# Designing a minibinder against a bacterial VapC-family toxin

Our target today is a VapC-family toxin from a bacterial type II toxin-antitoxin system. Toxins of this family are typically RNA-cutting enzymes, held in check by a partner antitoxin.

Target sequence: MEKVLIDSDILIYIGNNDRSIIELVKKLEERNQLSISIITEMEMLVGCRNKQEFQKLDKFLRRFNVVALNEYISEIAKDLVKKYYLSHGLEIPDALIASTAIHWKIPLLTKNKKDFKFIQNLELIEF

The binder is a 65-residue minibinder made of three helices.

Starting binder sequence: MSEAEREFIEELKSKGPVPPRFLRKALKRFRELQENGELTPEGREKLLEEIREKAKAYYRFLKRL

Predicted starting complex, target first:
């Protein structure tokens, strides 16, 4: 089964009931396993202010397949930072998300295409 | 407004909802401008409005879960 890597902005749109994003995600889910980077999972969680918010968000995120890091992803992320930090301001979390997508050849779903479109070998879902 | 303020506002407006790391980074950048005396009254108000809207989007999301 094919996979789609979902960025944090899309998760927030889904939880806020954005109709067009929900329809897009439902269509993608028909043929794809919806996935998130472990980096995205952690970034979402660290905004929680109490245990209740943490538990509710953790439950929401269980819908998604969490893709862990490995040593190959780490090396790709390092190379992306070396290539794109000075030219495009690529930050470590986005480098790790992009390298996860590149390593497994999983397309990335995001509305923040400017943050990723300059990265070679990264496929973005068109919408 | 200054060019720096205008660019920062445009960056904030170009993004949809953001995770907490982005909010902390935006607040740090805002604070640096404030400490350096580089905020105009108009720029300060517009920047605070944009940062608040980004924070509201994330916390609204947490509330709806």
């Amino acid at each position: 089964m094919e996979k789609v890597l979902i960025d944090s902005d899309i998760l927030i749109y889904i939880g806020n009931n954005d109709r067009s994003i929900i329809e897009l995600v439902k269509k993608l889910e028909e043929r794809n396993q919806l996935s998130i980077s472990i980096i995205t999972e952690m970034e979402m969680l660290v905004g929680c202010r109490n245990k209740q918010e943490f538990q509710k968000l953790d439950k929401f995120l269980r819908r998604f397949n969490v893709v862990a890091l490995n040593e190959y992803i780490s090396e790709i992320a390092k190379d992306l930072v070396k290539k794109y930090y000075l030219s495009h301001g690529l930050e470590i979390p986005d480098a790790l998300i992009a390298s996860t997508a590149i390593h497994w050849k999983i397309p990335l779903l995001t509305k923040n295409k400017k943050d990723f479109k300059f990265i070679q070998n990264l496929e973005l879902i068109e919408f | 407004m200054s060019e720096a303020e205008r660019e920062f506002i445009e960056e904030l407006k170009s993004k949809g909802p953001v995770p907490p790391r982005f909010l902390r980074k935006a607040l740090k950048r805002f604070r640096e401008l404030q400490e350096n005396g580089e905020l105009t009254p108009e720029g300060r108000e517009k920047l605070l409005e944009e940062i608040r809207e980004k924070a509201k989007a994330y916390y609204r999301f947490l509330k709806r879960l």

Every structure and binding effect I describe is computed, not measured: plausible, perhaps, but only a prediction.

Now the site. The target offers a greasy patch, with Ile12, Met44, Leu57 and Phe60 among its members, and around it a good deal of acid: Asp9, Glu43, Glu91, Asp94 and Asp115. In the starting model, the binder's third helix covers the greasy patch, while its second helix brings basic residues to the acids. We make changes in turn, each on the best design so far, which I'll call the baseline.

## 1. Lys15Ser

Adding Lys15Ser to the binder, near the end of its first helix, should make binding weaker. In the baseline, Lys15 forms a salt bridge with the target's Asp115. Serine is short and uncharged, and it only grazes Asn112. The binder's Arg21 also loses its salt bridge with Glu91. The likely reason is the lost charge pairing at an acidic edge. The baseline stays as it is.

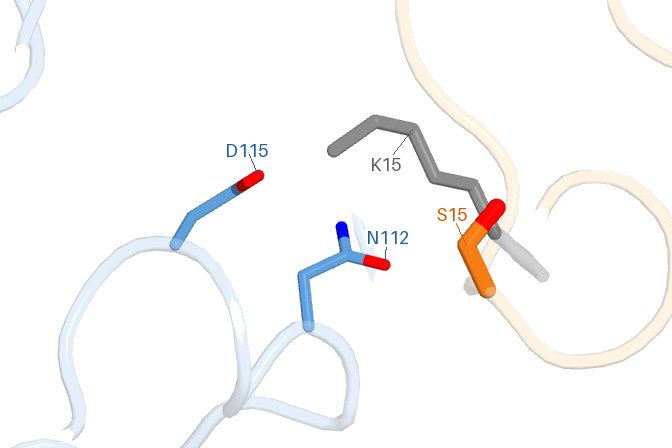
Close-up of Lys15Ser near the target's Asn112 and Asp115, with the old side chain in gray, the new one in orange and the target's residues in blue. Each close-up shows one of several predicted models, with close polar atoms joined by dashes; the text follows the consensus of the predictions, so the two can differ.

## 2. Leu65Ile

After Leu65Ile, at the binder's last residue, the binder is predicted to hold on to the target more tightly than the baseline does. Leu65 rests against the target's Lys56, Leu57 and Phe60. Ile65 keeps Leu57 and Phe60, and trades Lys56 for Gly15. Next door, the backbones of Leu62 and Lys63 now hydrogen-bond to Lys56. Both side chains are greasy and alike in size, so the gain probably comes from a slightly different fit. Ile65 is carried forward into the new baseline.

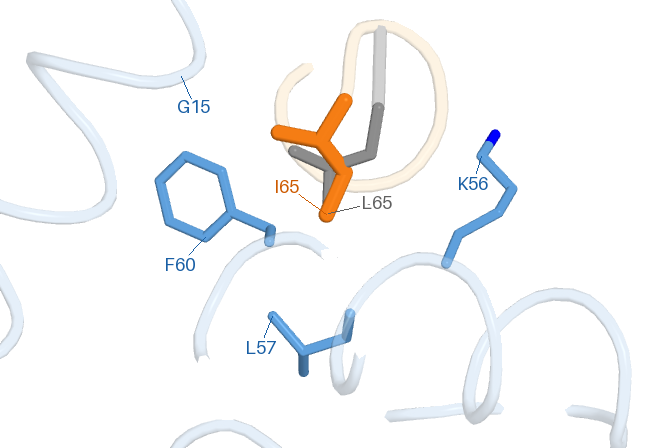
Close-up of Leu65Ile with the target's Gly15, Lys56, Leu57 and Phe60.

## 3. Gly16Glu

Owing to Gly16Glu, in the loop after the first helix, the complex is predicted to weaken badly. Gly16 hardly meets the target at all. Glu16 hydrogen-bonds to the target's Tyr13 and lies against Lys111 and Asn112. On paper that is a richer set of contacts, so the contacts don't explain the loss. A bulky, charged residue in place of the smallest one may carry a cost they don't show. The baseline is unchanged.

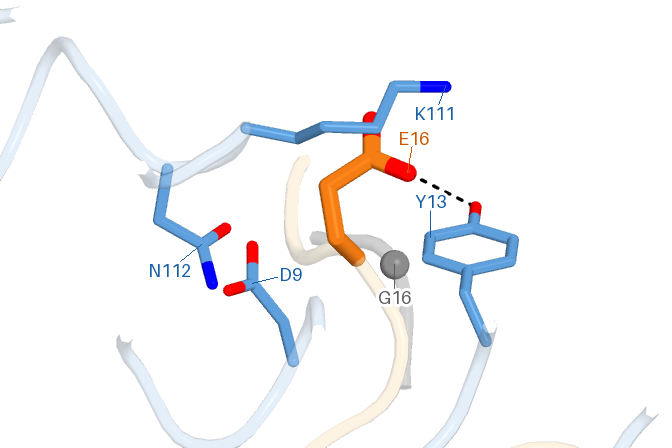
Close-up of Gly16Glu with the target's Asp9, Tyr13, Lys111 and Asn112.

## 4. Lys63Glu

Lys63Glu, late in the third helix, and its predicted consequence for complex formation with the target: no real difference. The one contact here is a hydrogen bond from the binder's backbone to the target's Lys56, and it survives the change. The side chain itself makes no listed contact before or after, which probably explains why even a reversed charge matters so little. We keep the baseline, with Lys63.

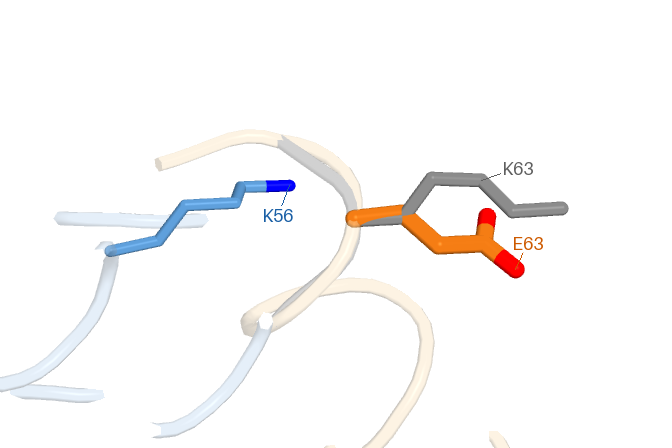
Close-up of Lys63Glu with the target's Lys56.

## 5. Phe61Met

Phe61Met, in the third helix, appears to have little or no effect on predicted binding to the target. Phe61 sits in the greasy patch, touching Leu11, Ile12, Gly15, Met44, Leu57 and Phe60. Met61 keeps Ile12, Gly15 and Met44 but gives up the other three. The backbone hydrogen bond to Asn16 remains. Methionine is also large and greasy, so it can plausibly stand in for the ring. The change is not carried forward.

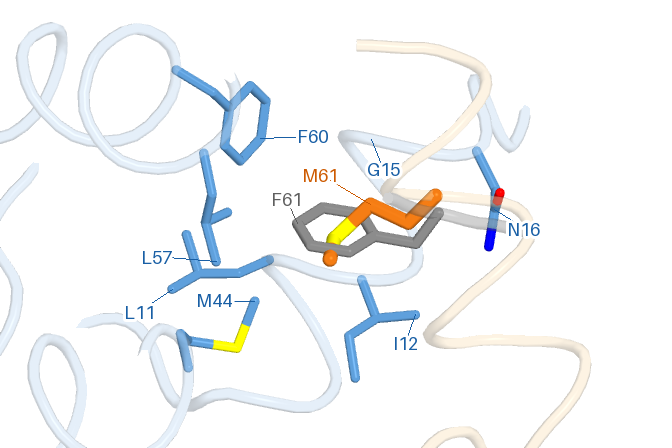
Close-up of Phe61Met with the target's Leu11, Ile12, Gly15, Asn16, Met44, Leu57 and Phe60.

## 6. Pro17Gln, Arg21His and Leu62Glu

Adding Pro17Gln in the first loop, Arg21His in the second helix and Leu62Glu in the third should make binding no different overall. The binder shifts on the target.

Gln17 swaps Asp9, Ile12 and Tyr13 for Arg49. His21 gives up salt bridges with Glu43, Glu91 and Asp94, though it still touches Glu43 and now Ser8. Glu62 loses Cys48 and Leu57 and ends up beside Glu53, a like charge. Meanwhile the binder's Arg24 gains a salt bridge with Glu43, which may offset some of the losses. With three changes at once, we can't say what each one does. The baseline stays.

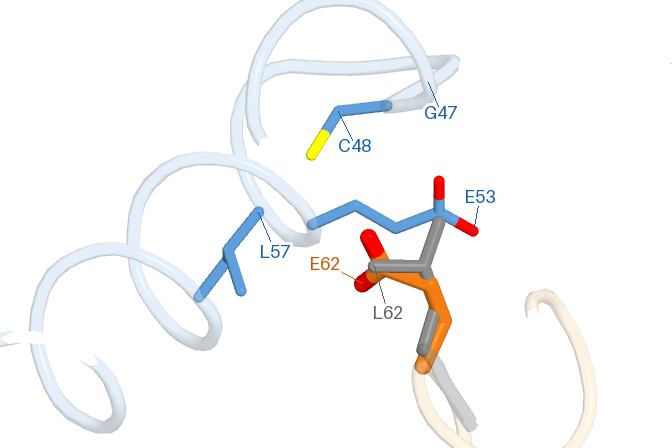
Close-up of Leu62Glu with the target's Gly47, Cys48, Glu53 and Leu57.

## 7. Tyr59Glu

After Tyr59Glu, in the third helix, the binder is predicted to hold on to the target more loosely than the baseline does. The side chain of Tyr59 hydrogen-bonds to the backbone of Gly47 and lies against Arg49. Glu59 forms a salt bridge with Arg49 instead, but the Gly47 bond is gone. The new charge pair apparently doesn't repay that loss. Tyr59 remains in the baseline.

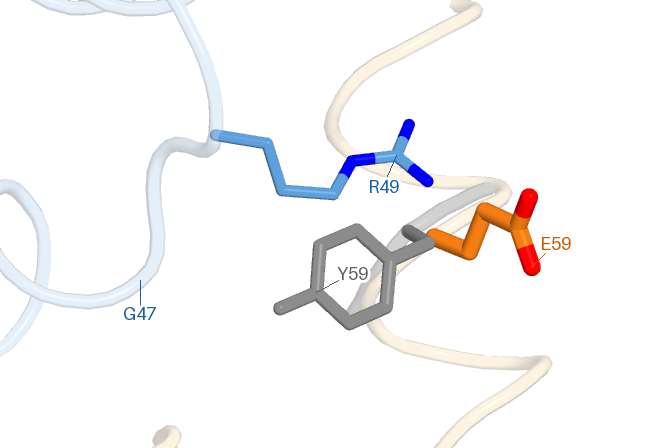
Close-up of Tyr59Glu with the target's Gly47 and Arg49.

## 8. Tyr59Leu

Owing to Tyr59Leu, at the same position, the complex is predicted to weaken. Leu59 still lies against Arg49, but with no polar group it can't make the hydrogen bond to Gly47. The neighboring Leu62 also loses its contacts with Cys48 and Leu57. Greasy contact alone does not seem to be enough here. The baseline keeps its tyrosine.

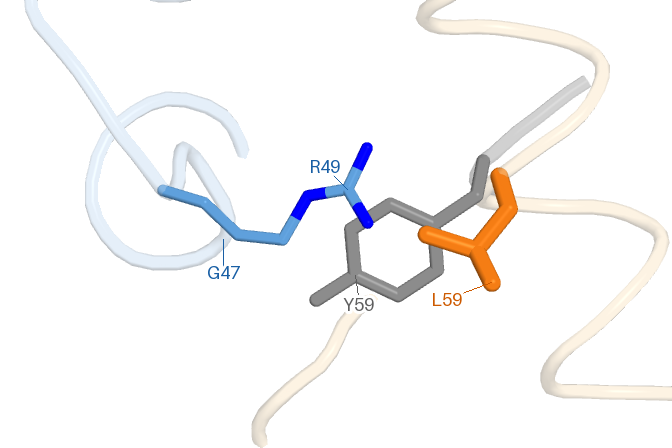
Close-up of Tyr59Leu with the target's Gly47 and Arg49.

## 9. Tyr58Gln, Phe61Trp and Ile65Gln

Tyr58Gln, Phe61Trp and Ile65Gln, all toward the binder's tail, and their predicted consequence for complex formation with the target: a large loss. The model no longer places this mutant convincingly, so there are no new contacts to read.

We do know what was at stake. Tyr58 touches Ile12 and Gly47 and hydrogen-bonds to the backbone of Met44, Phe61 fills the greasy patch, and Ile65 covers Gly15, Leu57 and Phe60. Two of the changes put polar glutamine against largely greasy surface, a plausible problem, but the changes can't be separated. The baseline stands.

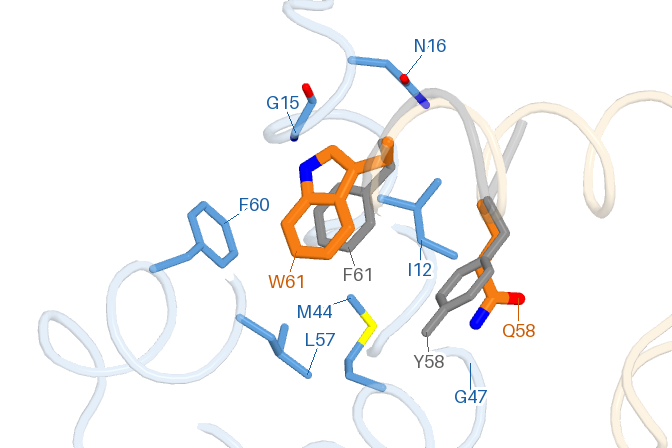
Close-up of Tyr58Gln and Phe61Trp with the target's Ile12, Gly15, Asn16, Met44, Gly47, Leu57 and Phe60.

## 10. Tyr59Asp

Tyr59Asp appears to impair predicted binding to the target. Asp59, like glutamate before it, forms a salt bridge with Arg49 and loses the hydrogen bond to Gly47. Leu62 again lets go of Cys48 and Leu57. Three replacements at this position now share one missing feature, the Gly47 bond, so that bond is a reasonable suspect. The baseline is not altered.

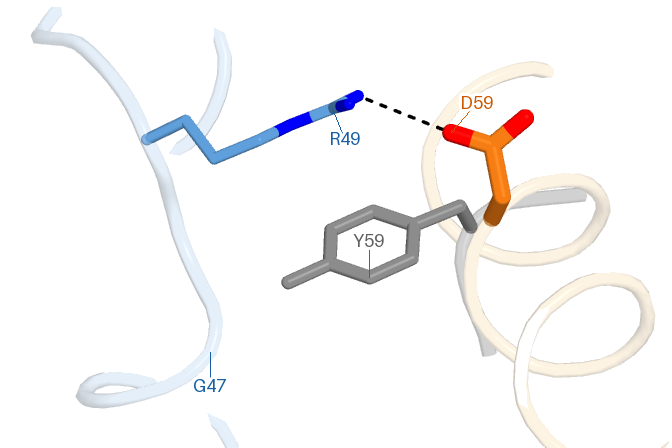
Close-up of Tyr59Asp with the target's Gly47 and Arg49.

## 11. Val18Met

Adding Val18Met to the binder, in the loop before the second helix, should make binding much weaker. Yet the residue itself only brushes Ile12, both before and after. The differences lie elsewhere: Arg21 and Lys25 each lose a salt bridge with Glu91, and Arg60 leaves Asn16. Those lost charge pairs may contribute, but the contacts don't fully account for so large a drop. Val18 stays in the baseline.

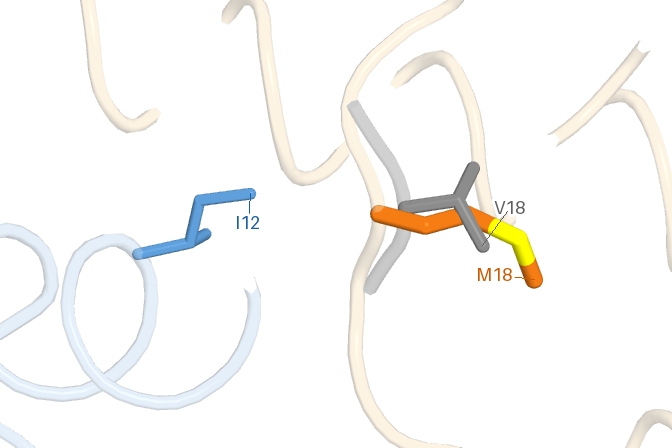
Close-up of Val18Met with the target's Ile12.

## 12. Phe22Tyr

After Phe22Tyr, in the second helix, the binder is predicted to hold on to the target more tightly than the baseline does. Phe22 has no steady contact with the target. Tyr22 hydrogen-bonds to Asp9 and also touches Ile12.

The binder shifts as well. Arg21 gains a salt bridge with Asp9 and Arg24 one with Glu43, while Lys15 gives up Asp115. The added hydroxyl, a polar partner for an acid, is a likely part of the gain. Tyr22 joins Ile65 in the new baseline.

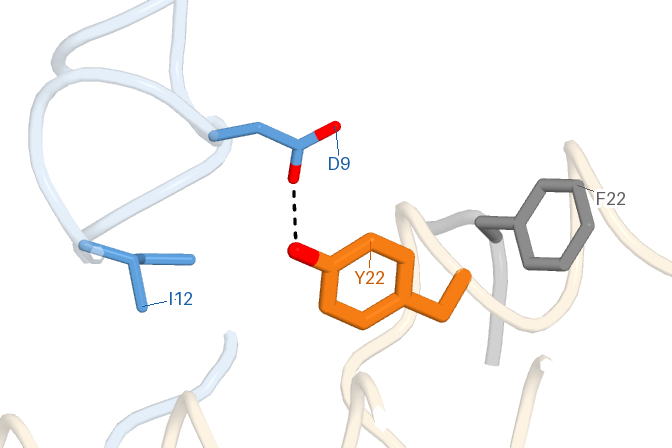
Close-up of Phe22Tyr with the target's Asp9 and Ile12.

## 13. Ile65Leu

Owing to Ile65Leu, which restores the original last residue, the complex is predicted to weaken greatly. Leu65 touches the same Lys56, Leu57 and Phe60 as Ile65, so its own contacts explain nothing. But the binder shifts: Lys15 returns to Asp115, while Arg21 and Tyr22 both lose Asp9. Perhaps isoleucine's shape suits the pose that brings Tyr22 to Asp9. The baseline keeps Ile65.

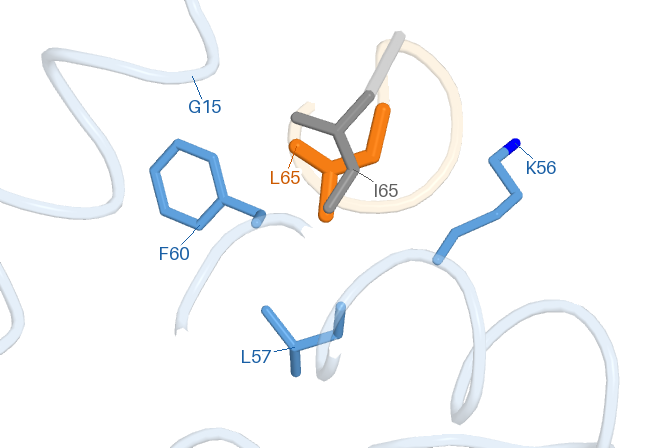
Close-up of Ile65Leu with the target's Gly15, Lys56, Leu57 and Phe60.

## 14. Arg64Asn

Arg64Asn, near the end of the third helix, and its predicted consequence for complex formation with the target: a loss. The side chain of Arg64 hydrogen-bonds to the backbone of Asn16 and lies against that residue. Asn64 still hydrogen-bonds to Asn16, but the packing goes. The binder shifts, and Arg21 loses Asp9 while Lys15 regains Asp115. The shorter side chain probably covers less of the target. Arg64 stays in the baseline.

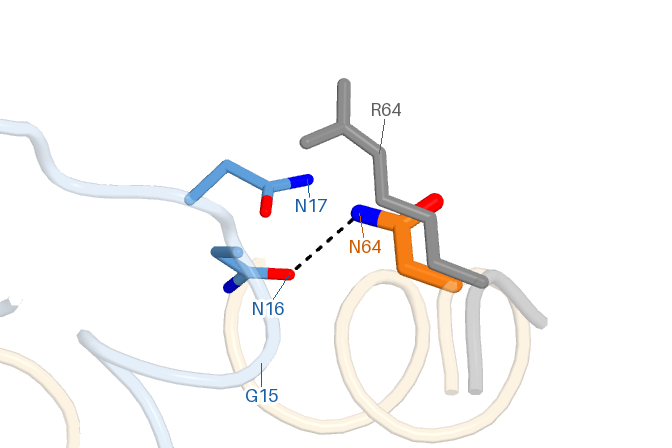
Close-up of Arg64Asn with the target's Gly15, Asn16 and Asn17.

## 15. Lys28Arg, Phe61Tyr and Ile65Phe

Lys28Arg in the second helix, Phe61Tyr in the third and Ile65Phe at the tail together appear to impair predicted binding to the target severely. Arg28 looks well served, with salt bridges to Asp94 and Asp115 and hydrogen bonds to the backbone of His88 and Gly89.

The other end fares less well. Tyr61 loses Ile12 and Met44, Phe65 loses Leu57, and the backbones of Leu62 and Lys63 let go of Lys56. The trouble may therefore lie in the greasy patch, though no single change can be blamed. The baseline stays put.

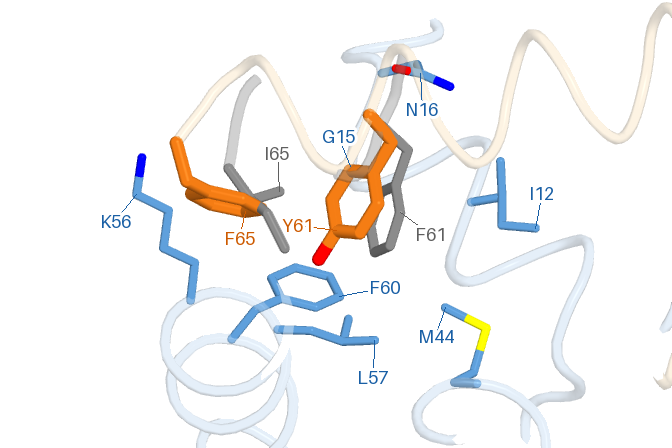
Close-up of Phe61Tyr and Ile65Phe with the target's Ile12, Gly15, Asn16, Met44, Lys56, Leu57 and Phe60.

## 16. Lys25Ala, Glu32Arg and Leu62Tyr

Adding Lys25Ala and Glu32Arg in the second helix, with Leu62Tyr in the third, should make binding much weaker. Ala25 has no charge, so the salt bridges with Asp94 and Asp115 vanish. Arg32 gains a hydrogen bond to the backbone of Ser87. Tyr62 reaches Met44 and Gly47 but loses Glu53, Leu57 and the backbone bond to Lys56. Lost charge pairing is one plausible cause, but the three effects remain tangled. None is carried forward.

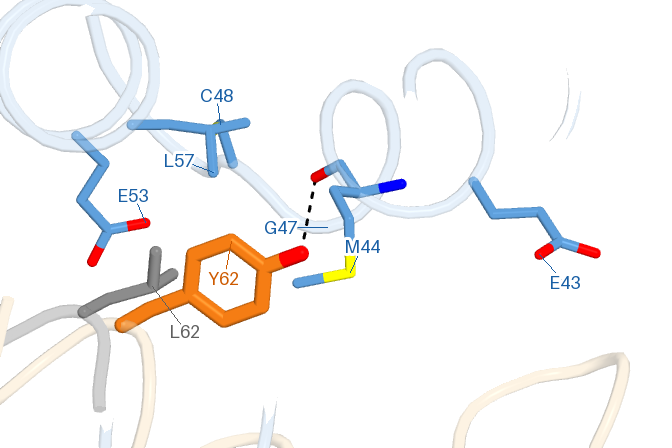
Close-up of Leu62Tyr with the target's Glu43, Met44, Gly47, Cys48, Glu53 and Leu57.

## 17. Phe61Leu

After Phe61Leu, the binder is predicted to hold on to the target far more loosely than the baseline does. Leu61 keeps Ile12, Gly15 and the backbone bond to Asn16, but loses Met44, Leu57 and Phe60. The binder shifts, and Arg21 and Tyr22 again come away from Asp9. Leucine is smaller than phenylalanine and probably fills the patch less well. Phe61 remains in the baseline.

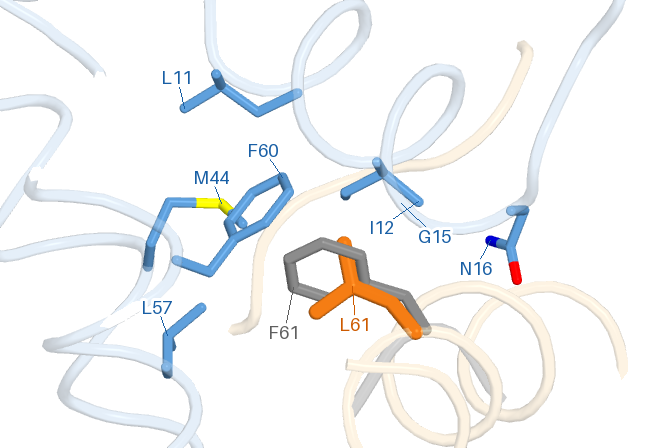
Close-up of Phe61Leu with the target's Leu11, Ile12, Gly15, Asn16, Met44, Leu57 and Phe60.

## 18. Arg21Met, Ile51Met and Phe61Met

Owing to Arg21Met in the second helix and Ile51Met and Phe61Met in the third, the complex is predicted to strengthen. Met21 gives up salt bridges with Asp7, Asp9 and Glu43 but still touches Ser8 and Glu43. Residue 51 has no steady contact with the target either way. Met61 keeps Ile12, Gly15 and Met44.

Elsewhere, Arg29 gains a salt bridge with Asp115, which may help. Phe61Met made little difference alone in an earlier baseline, but here the credit can't be divided. All three changes enter the new baseline.

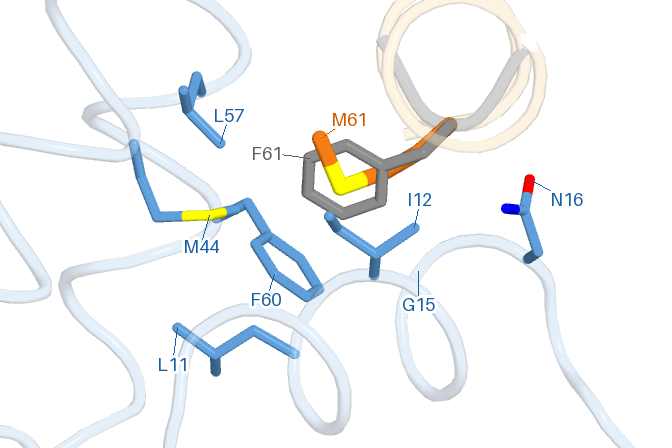
Close-up of Phe61Met with the target's Leu11, Ile12, Gly15, Asn16, Met44, Leu57 and Phe60.

## 19. Arg29Lys

Arg29Lys, in the second helix, and its predicted consequence for complex formation with the target: about none. Arg29 pairs with Asp115 while sitting close to Lys114, a like charge. Lys29 has no steady contact, and Lys25 loses its own bridge to Asp115. Lys28 still reaches that acid, which may be why so little changes. The baseline keeps Arg29.

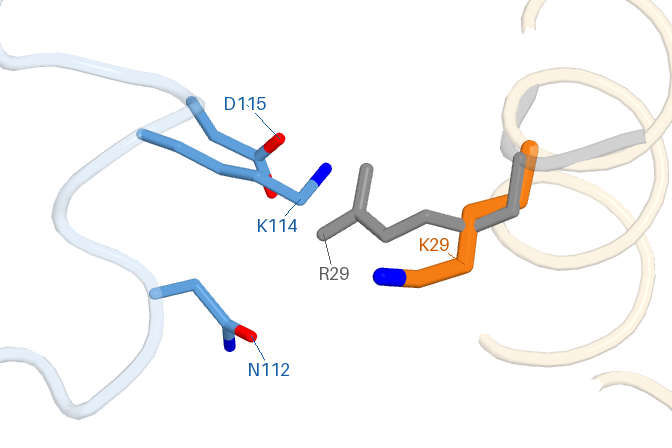
Close-up of Arg29Lys with the target's Asn112, Lys114 and Asp115.

## The final design

The overall best is therefore the mutant with Arg21Met, Phe22Tyr, Ile51Met, Phe61Met and Leu65Ile. It is predicted to bind far better than the starting design.

Final binder sequence: MSEAEREFIEELKSKGPVPPMYLRKALKRFRELQENGELTPEGREKLLEEMREKAKAYYRMLKRI

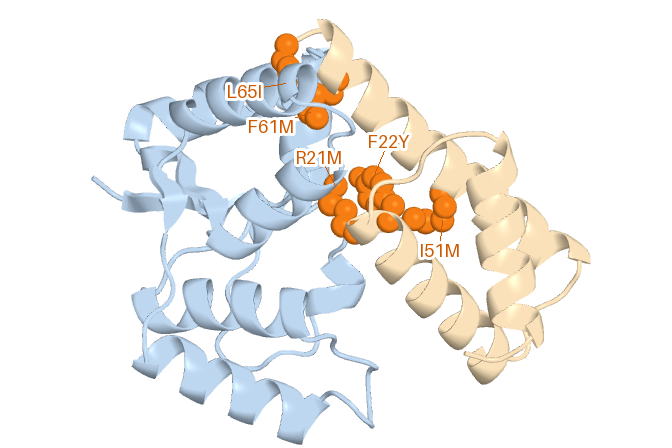
The whole final complex, with the target in pale blue, the binder in pale orange and the side chains that differ from the start as orange spheres.

## What this target wants from a binder

The predictions favor a third helix that fills the greasy patch. At position 61 they favor a large, greasy, flexible or aromatic side chain: methionine or phenylalanine. Leucine does badly, and tyrosine and tryptophan appear only in poor combinations. At 65, isoleucine is favored over leucine in both direct comparisons.

Position 59 wants tyrosine, which can bond to the backbone of Gly47 and lie against Arg49. Acids and leucine both fall short. Arginine is favored over asparagine at 64, beside Asn16.

On the second helix, tyrosine at 22 suits Asp9. Basic residues at 24, 25 and 28 face the acids, though losing Lys25 was tested only alongside other changes. Position 21 tolerates methionine in a successful combination, and 29 accepts lysine or arginine.

As for what to avoid, the predictions speak against glutamate at 16 and methionine at 18, for reasons the contacts leave unclear. Serine at 15 hurt the starting design, yet the later gain at 22 came with Lys15 released from Asp115. A contact that matters in one pose may be dispensable in another.